# A minibinder on the helical surface of FliT

The binder covers a long, mostly helical surface of the flagellar protein FliT from Pectobacterium atrosepticum, where hydrophobic side chains lie among charged ones.

Target sequence: MVSPHRLLKDYQQLLSLSQKILHLAISGQWDTLVEQEIVYVQSVEGLVNTPIPDEIDSVMRLHLRQILQEVMDNEAKVKQLLQKRMDELSSLMGQSLKQKSINATYSEFAGQRRLLDDPLPDETRS

Starting binder, 82 residues: SVKRETETLIRIRKIRVREVPGPGGPVKVSELGLELILLLKLDGPGETEARKATEKAIEEGVEDVKEDEKENEKPAKMAEAL

The two are predicted to dock like this:
């Protein structure tokens, strides 16, 4: 059986992981974030499958809930930062494609540009 | 490179939306906080209004206690010392 003190420590460790992941996202260390996200997912699986003992009093339950709320808040921030960075990269790829199109006015790369940028130029999906 | 970083971000997104096994069936990681709260048995049936009322009462109590603990821990500790 998991003691209330051990349960709290496990939830605090999940919070620490979420804070680390948020820090990595803020600092743009995405490769390191991949590894920490895997550890985080494993920790989530463990906690989801750990029953909460009924003897945990209402104050402890509130503490655990607040920890989870902060984890959820950190996840939302990471999701937002992830999307922001993906949008920035998409904009950069779009600018690069526009520059290639301008440069390709004398070049045959117009077809290659479409092939390289997936989706296929064929219109079966439009 | 832009392409390599995009691939890394896509990989992260895929990990974050992955389902993990849970006691009630698969749980999406992106909703893990909600699933863990449900495991705390803070919700009754009727997720909409009963859950919102419970969450609000808990958040108000925890935020009051946390705010008291963070900003007002000193008064609480002083009262305890008295």
């Amino acid at each position: 059986m998991v003691s209330p003190h051990r349960l709290l420590k496990d939830y605090q460790q999940l919070l620490s992981l979420s804070q680390k992941i948020l820090h990595l996202a803020i600092s743009g260390q995405w490769d390191t974030l991949v590894e920490q996200e895997i550890v985080y997912v494993q920790s989530v699986e463990g906690l989801v499958n750990t029953p909460i003992p009924d003897e945990i009093d209402s104050v402890m339950r509130l503490h655990l809930r607040q920890i989870l709320q902060e984890v959820m808040d950190n996840e939302a921030k990471v999701k937002q930062l992830l999307q922001k960075r993906m949008d920035e990269l998409s904009s950069l790829m779009g600018q690069s494609l526009k520059q290639k199109s301008i440069n390709a006015t004398y070049s045959e790369f117009a077809g290659q540009r479409r092939l390289l940028d997936d989706p296929l130029p064929d219109e079966t999906r439009s | 490179s832009v392409k390599r970083e995009t691939e890394t971000l896509i990989r992260i997104r895929k990990i974050r939306v992955r389902e993990v096994p849970g006691p009630g069936g698969p749980v999406k990681v992106s909703e893990l906080g909600l699933e863990l709260i449900l495991l705390l048995k803070l919700d009754g049936p009727g997720e909409t209004e009963a859950r919102k009322a419970t969450e609000k009462a808990i958040e108000e109590g925890v935020e009051d206690v946390k705010e008291d603990e963070k900003e007002n821990e000193k008064p609480a500790k002083m009262a305890e010392a008295l």

All structures here are computational predictions, and all outcomes are calculated from their interfaces rather than measured. Each candidate makes one or two swaps in the parent sequence, meaning the best binder so far.

## The first helix and the central contacts

Binder Arg13, in helix 1, hydrogen-bonds to target Gln83 and touches Met86. How does R13F look for binding?

Result: Promising: predicted binding improves, and R13F enters the parent sequence. The pose shifts, and the ring meets target Lys79, Leu82 and Met86, probably covering their nonpolar atoms better than arginine does.

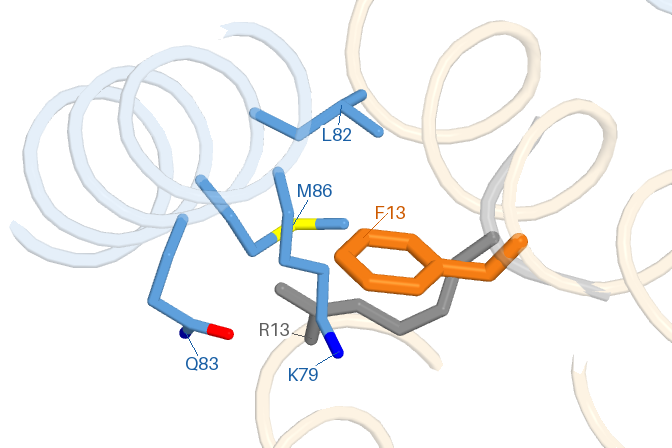
R13F, with the old side chain gray, the new one orange, and target Lys79, Leu82, Gln83 and Met86 blue. Dashes in these pictures mark polar contacts in a single prediction; the discussion ignores those that don't recur across predictions.

Binder Arg11 touches target Val34, while binder Met78 rests against target Met93 and Leu97. Following R11Y and M78K, how does the candidate compare with the parent sequence?

Result: It is predicted to bind comparably, so neither swap is kept. Both positions retain their partners, and Lys78 adds hydrogen bonds to target Ser90 without evident benefit.

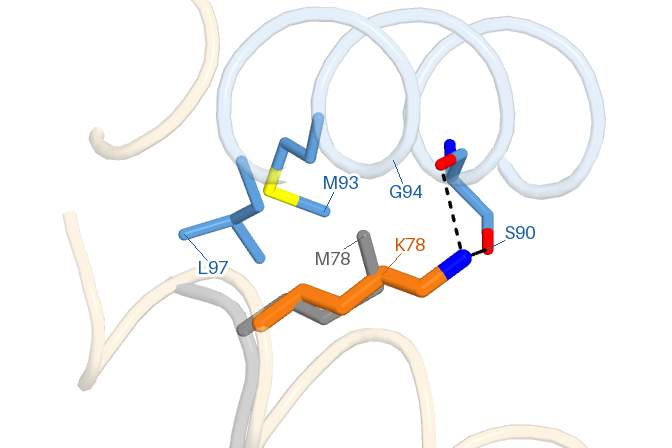
M78K beside target Ser90, Met93, Gly94 and Leu97.

Binder Leu38, in helix 2, nestles among target Tyr11, Leu47, Val48 and Leu68. What is the verdict on L38W: tighter, looser or the same?

Result: Looser, as modelled, so Leu38 stays. Tryptophan finds no steady contact and the pose shifts, suggesting that it is too bulky for this site.

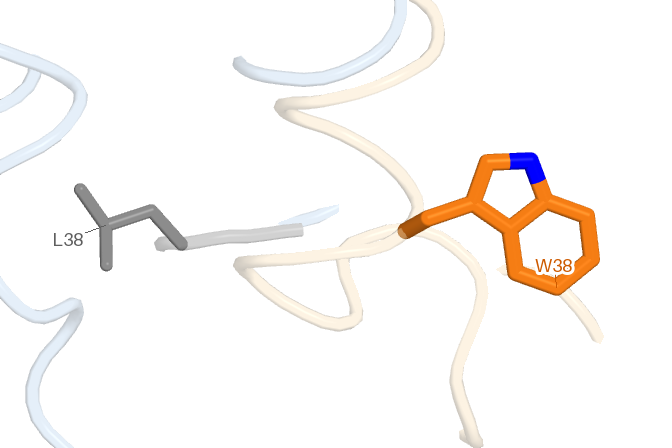
L38W, with the old binder laid onto the new pose.

Binder Arg18, in strand 1, touches target Val41 and forms a salt bridge with Glu45. The binder's terminal Leu82 meets target Met93 and Leu97. How do R18M and L82M look?

Result: Poor; computed binding deteriorates, and the pair is dropped. The pose shifts and neither methionine holds a steady contact, so either loss could be responsible.

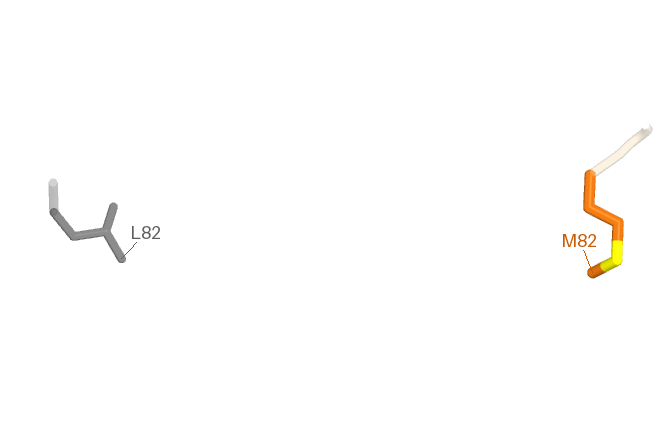
L82M, with the old binder overlaid on the new pose.

## Around the second helix and its adjoining loop

Binder Leu32, in helix 2, only grazes target Met72. Following L32S, how does binding compare?

Result: It is predicted to be slightly better, and L32S is carried forward. Serine just reaches target Glu75. A polar residue may suit a position where leucine has little to cover.

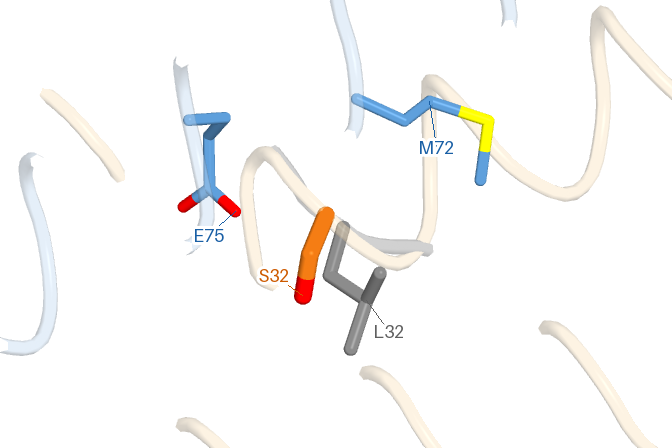
L32S near target Met72 and Glu75.

Binder Asp43, in the loop after helix 2, forms a salt bridge with target Arg65. Is binding tighter, looser or the same with D43Q?

Result: The same in the prediction, so the swap is set aside. The bridge goes, but the backbone of binder Leu42 gains a hydrogen bond to that arginine, perhaps compensating.

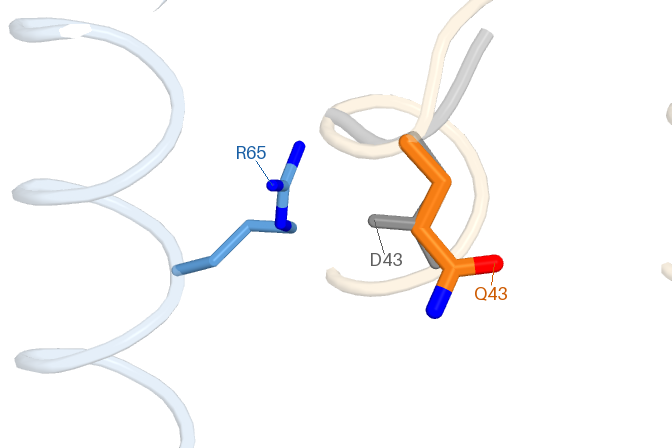
D43Q beside target Arg65.

Binder Leu36, in helix 2, brushes target Met72. How does L36I look?

Result: Unremarkable, with predicted binding unchanged, and Leu36 stays. Isoleucine makes the same faint contact, so its different branching probably matters little.

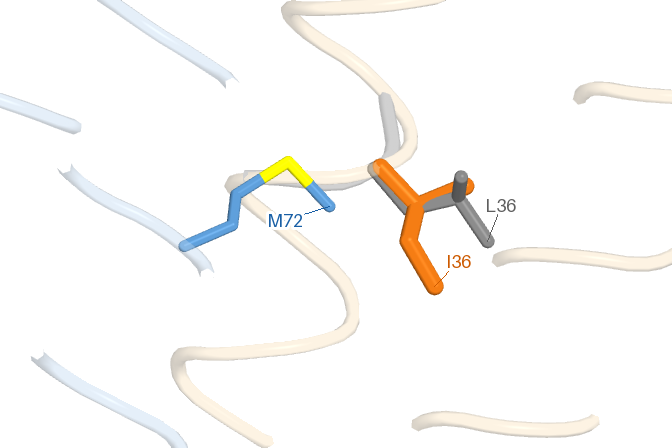
L36I near target Met72.

Binder Leu9 lies against target Trp30, Arg85, Met86 and Leu89. Binder Glu35 hydrogen-bonds to target Tyr40 and touches Met72 and the like-charged Glu75. Following L9I and E35L, how does the candidate compare?

Result: It is expected to bind slightly better, and both swaps are kept. Ile9 trades target Leu89 for Leu82, while Leu35 meets target Val44, Val71, Met72 and Glu75. Replacing charge repulsion with hydrophobic contact plausibly helps, though neither swap is tested alone.

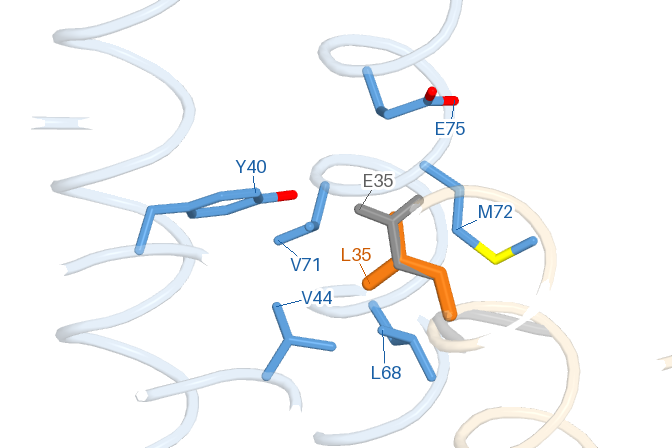
E35L among target Tyr40, Val44, Leu68, Val71, Met72 and Glu75.

Binder Glu31, in helix 2, hydrogen-bonds to target Tyr40 near the acidic Glu37 and Glu75. Does E31V make binding tighter, looser or the same?

Result: The same, as computed, and Glu31 stays. Valine touches target Tyr40, Val41 and Val44, but losing the hydrogen bond may offset the relief from repulsion.

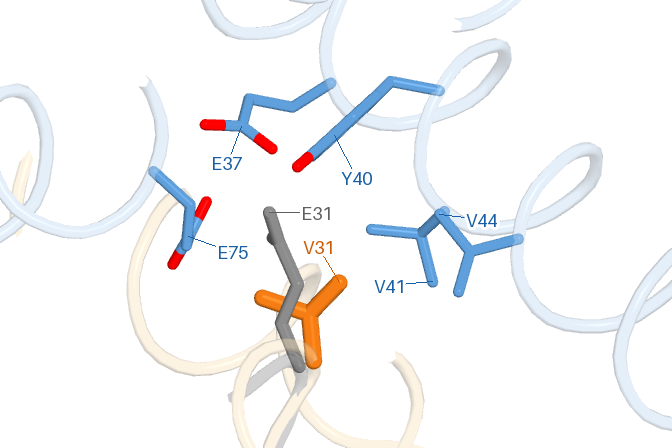
E31V with target Glu37, Tyr40, Val41, Val44 and Glu75.

Binder Ser32 now hydrogen-bonds to target Glu75, and binder Met78, in helix 3, touches target Met93 and Leu97. How do S32K and M78Q look?

Result: Unremarkable; modelled binding is unchanged, and neither is kept. Lys32 loses the hydrogen bond, while Gln78 keeps its neighbours and bonds to target Ser90. The effects may be small or may cancel.

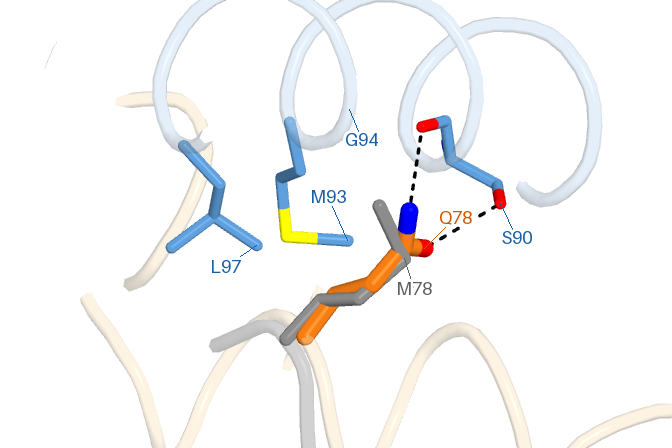
M78Q beside target Ser90, Met93, Gly94 and Leu97.

## Along the first and third helices

Binder Phe13 now rests against target Leu82. Following F13Q, how does the candidate compare with the parent sequence?

Result: It is predicted to bind worse and is dropped. Glutamine only skims target Leu82 and Met86, consistent with the ring supplying useful hydrophobic contact.

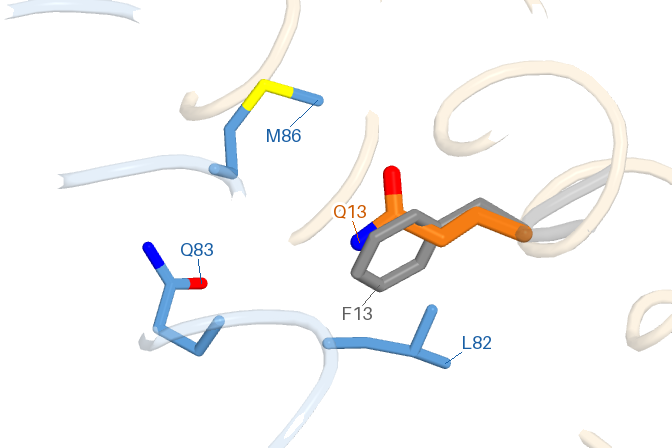
F13Q near target Leu82, Gln83 and Met86.

Binder Arg4, early in helix 1, forms a salt bridge with target Asp31. What is the verdict on R4N: tighter, looser or the same?

Result: The same, by prediction, so Arg4 stays. Asparagine makes no steady contact, suggesting that the bridge contributes little.

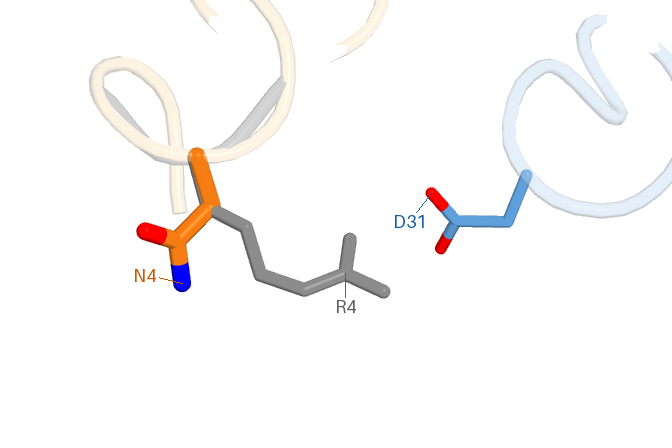
R4N near target Asp31.

Binder Asp68, in helix 3, pairs its charge with target Lys79. How does D68Q look?

Result: Mildly promising: computed binding improves slightly, and D68Q is kept. Glutamine hydrogen-bonds to target Gln83 instead, and binder Phe13 regains target Met86. Either change could explain the gain.

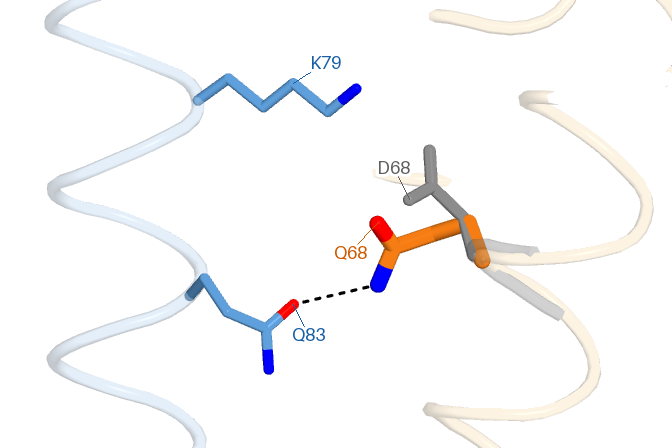
D68Q with target Lys79 and Gln83.

## Across the first two helices and the loop

Binder Thr6 touches target Met93. Binder Lys41 leans on target Val48 and hydrogen-bonds to the target backbone at Val48 and Thr50. Following T6I and K41A, how does binding compare?

Result: It is predicted to be worse, and both are dropped. Ile6 adds target Met86 and Leu89, but binder Ile9 and Ile10 lose that methionine. Ala41 cannot make lysine's hydrogen bonds, a plausible cost that the paired swaps leave unproven.

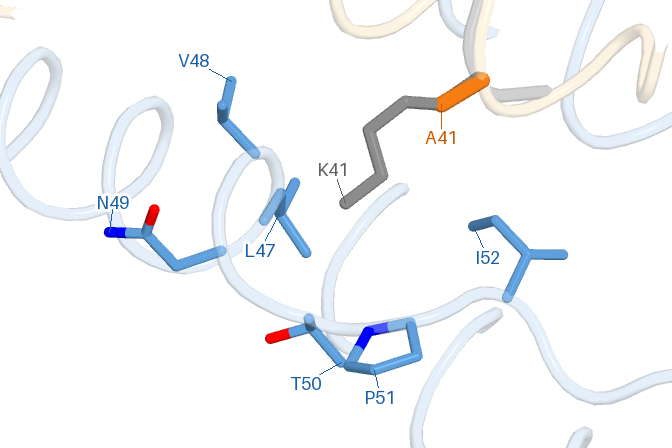
K41A beside the target stretch from Leu47 to Ile52.

Binder Phe13 contacts target Leu82 and Met86. Is binding tighter, looser or the same with F13R?

Result: Looser in the model, so the parent sequence stands. Arginine touches target Met86 and bonds to Gln83, while binder Gln68 loses its own bond there. Giving up target Leu82 probably contributes.

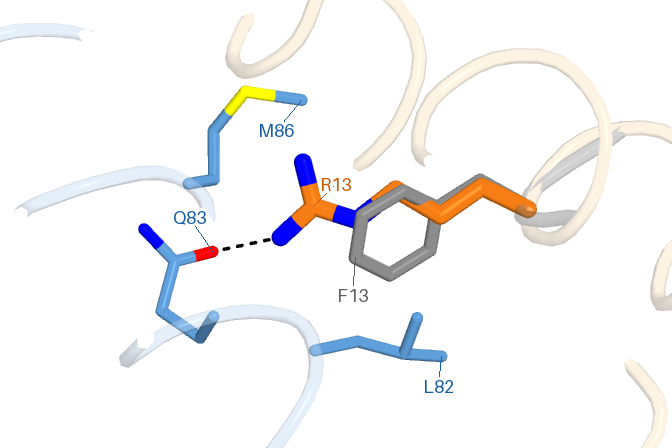
F13R with target Leu82, Gln83 and Met86.

Binder Phe13 has those same partners, and binder Asp43 bridges to target Arg65. How do F13R and D43L look together?

Result: Promising: predicted binding improves, and both are carried forward. Arg13 again meets target Gln83 and Met86. Since F13R alone fares worse, the gain points to D43L. Leu43 merely grazes target Arg61 and Arg65, which explains little. The benefit may be indirect, as binder Leu34, Leu36 and Leu42 gain contact with target Val48, Met72 and Ile52, respectively.

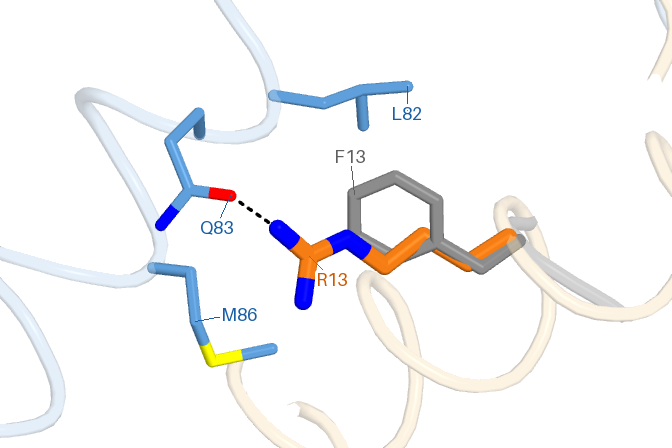
F13R in the paired candidate, with target Leu82, Gln83 and Met86.

Binder Leu35 sits against target Val44, Val71, Met72 and Glu75. Following L35W, how does the candidate compare?

Result: It is expected to bind worse, so Leu35 stays. Tryptophan reaches further, to target Tyr11, Leu14, Leu47 and Leu68, and hydrogen-bonds to Tyr40. However, binder Glu31 and Ser32 lose their hydrogen bonds, suggesting that the large ring disturbs the surrounding fit.

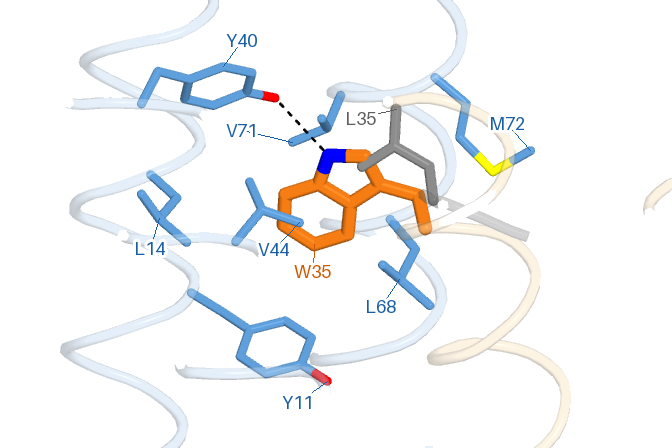
L35W among target Tyr11, Leu14, Tyr40, Val44, Leu68, Val71 and Met72.

Binder Ser32 hydrogen-bonds to target Glu75. Does S32N give tighter, looser or the same binding?

Result: The same, as predicted, and Ser32 stays. Asparagine only brushes target Met72 and Glu75, so polarity may matter more here than that particular bond.

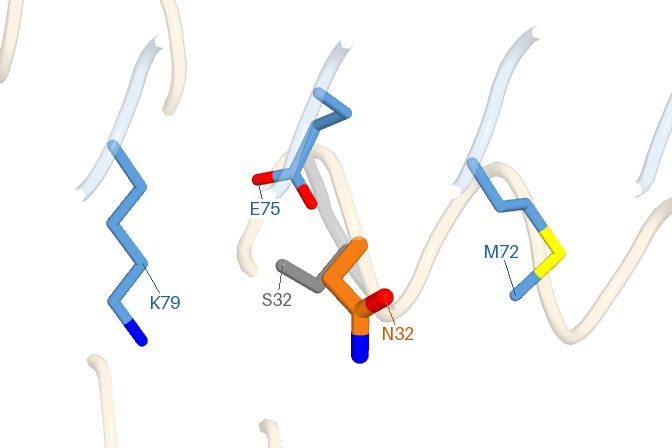
S32N near target Met72, Glu75 and Lys79.

Binder Thr8 touches target Trp30 and hydrogen-bonds to Asp31, while binder Ser32 bonds to target Glu75. How do T8Q and S32K look?

Result: Unremarkable, with computed binding unchanged, and neither is kept. Gln8 preserves the bond to target Asp31 but leaves Trp30, and binder Lys32 scarcely reaches target Glu75. Both positions seem to tolerate other polar residues.

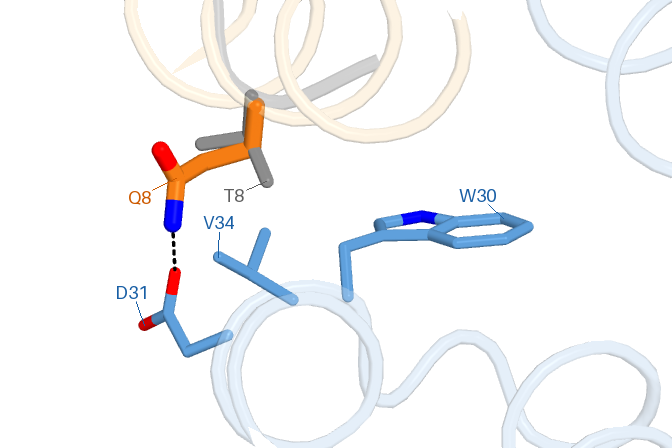
T8Q beside target Trp30, Asp31 and Val34.

## What the FliT surface asks of a binder

The best design is the candidate pairing F13R with D43L. It differs from the start by L9I, L32S, E35L, D43L and D68Q, and its predicted binding is far better, with a confidently modelled interface.

Final sequence: SVKRETETIIRIRKIRVREVPGPGGPVKVSESGLLLILLLKLLGPGETEARKATEKAIEEGVEDVKEQEKENEKPAKMAEAL

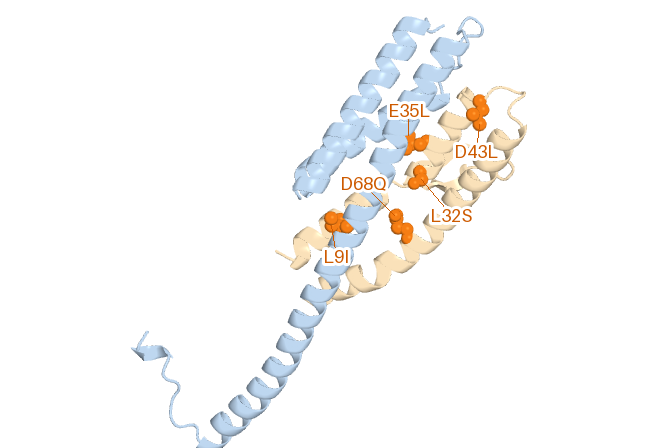
The final complex, with the target pale blue, the binder pale orange and side chains that differ from the start as orange spheres.

The predictions favor medium-sized hydrophobic side chains at the core. Binder Ile9 and Ile12 cover target Trp30 and Leu82, while binder Leu35, Leu38 and Leu42 line the surface around target Tyr11, Val44, Leu68 and Met72. Binder Met78 and Leu82 extend the contact to target Met93 and Leu97.

Around that core, the predictions favor a polar residue at binder position 32, glutamine at 68 and leucine at 43. Paired swaps tentatively support keeping Arg18 and Lys41. At position 13, phenylalanine outperforms arginine and glutamine in single swaps, although it is untested alongside Leu43.

The predictions argue against tryptophan at binder positions 35 and 38, and against assuming that a wider spread of contacts means a better fit.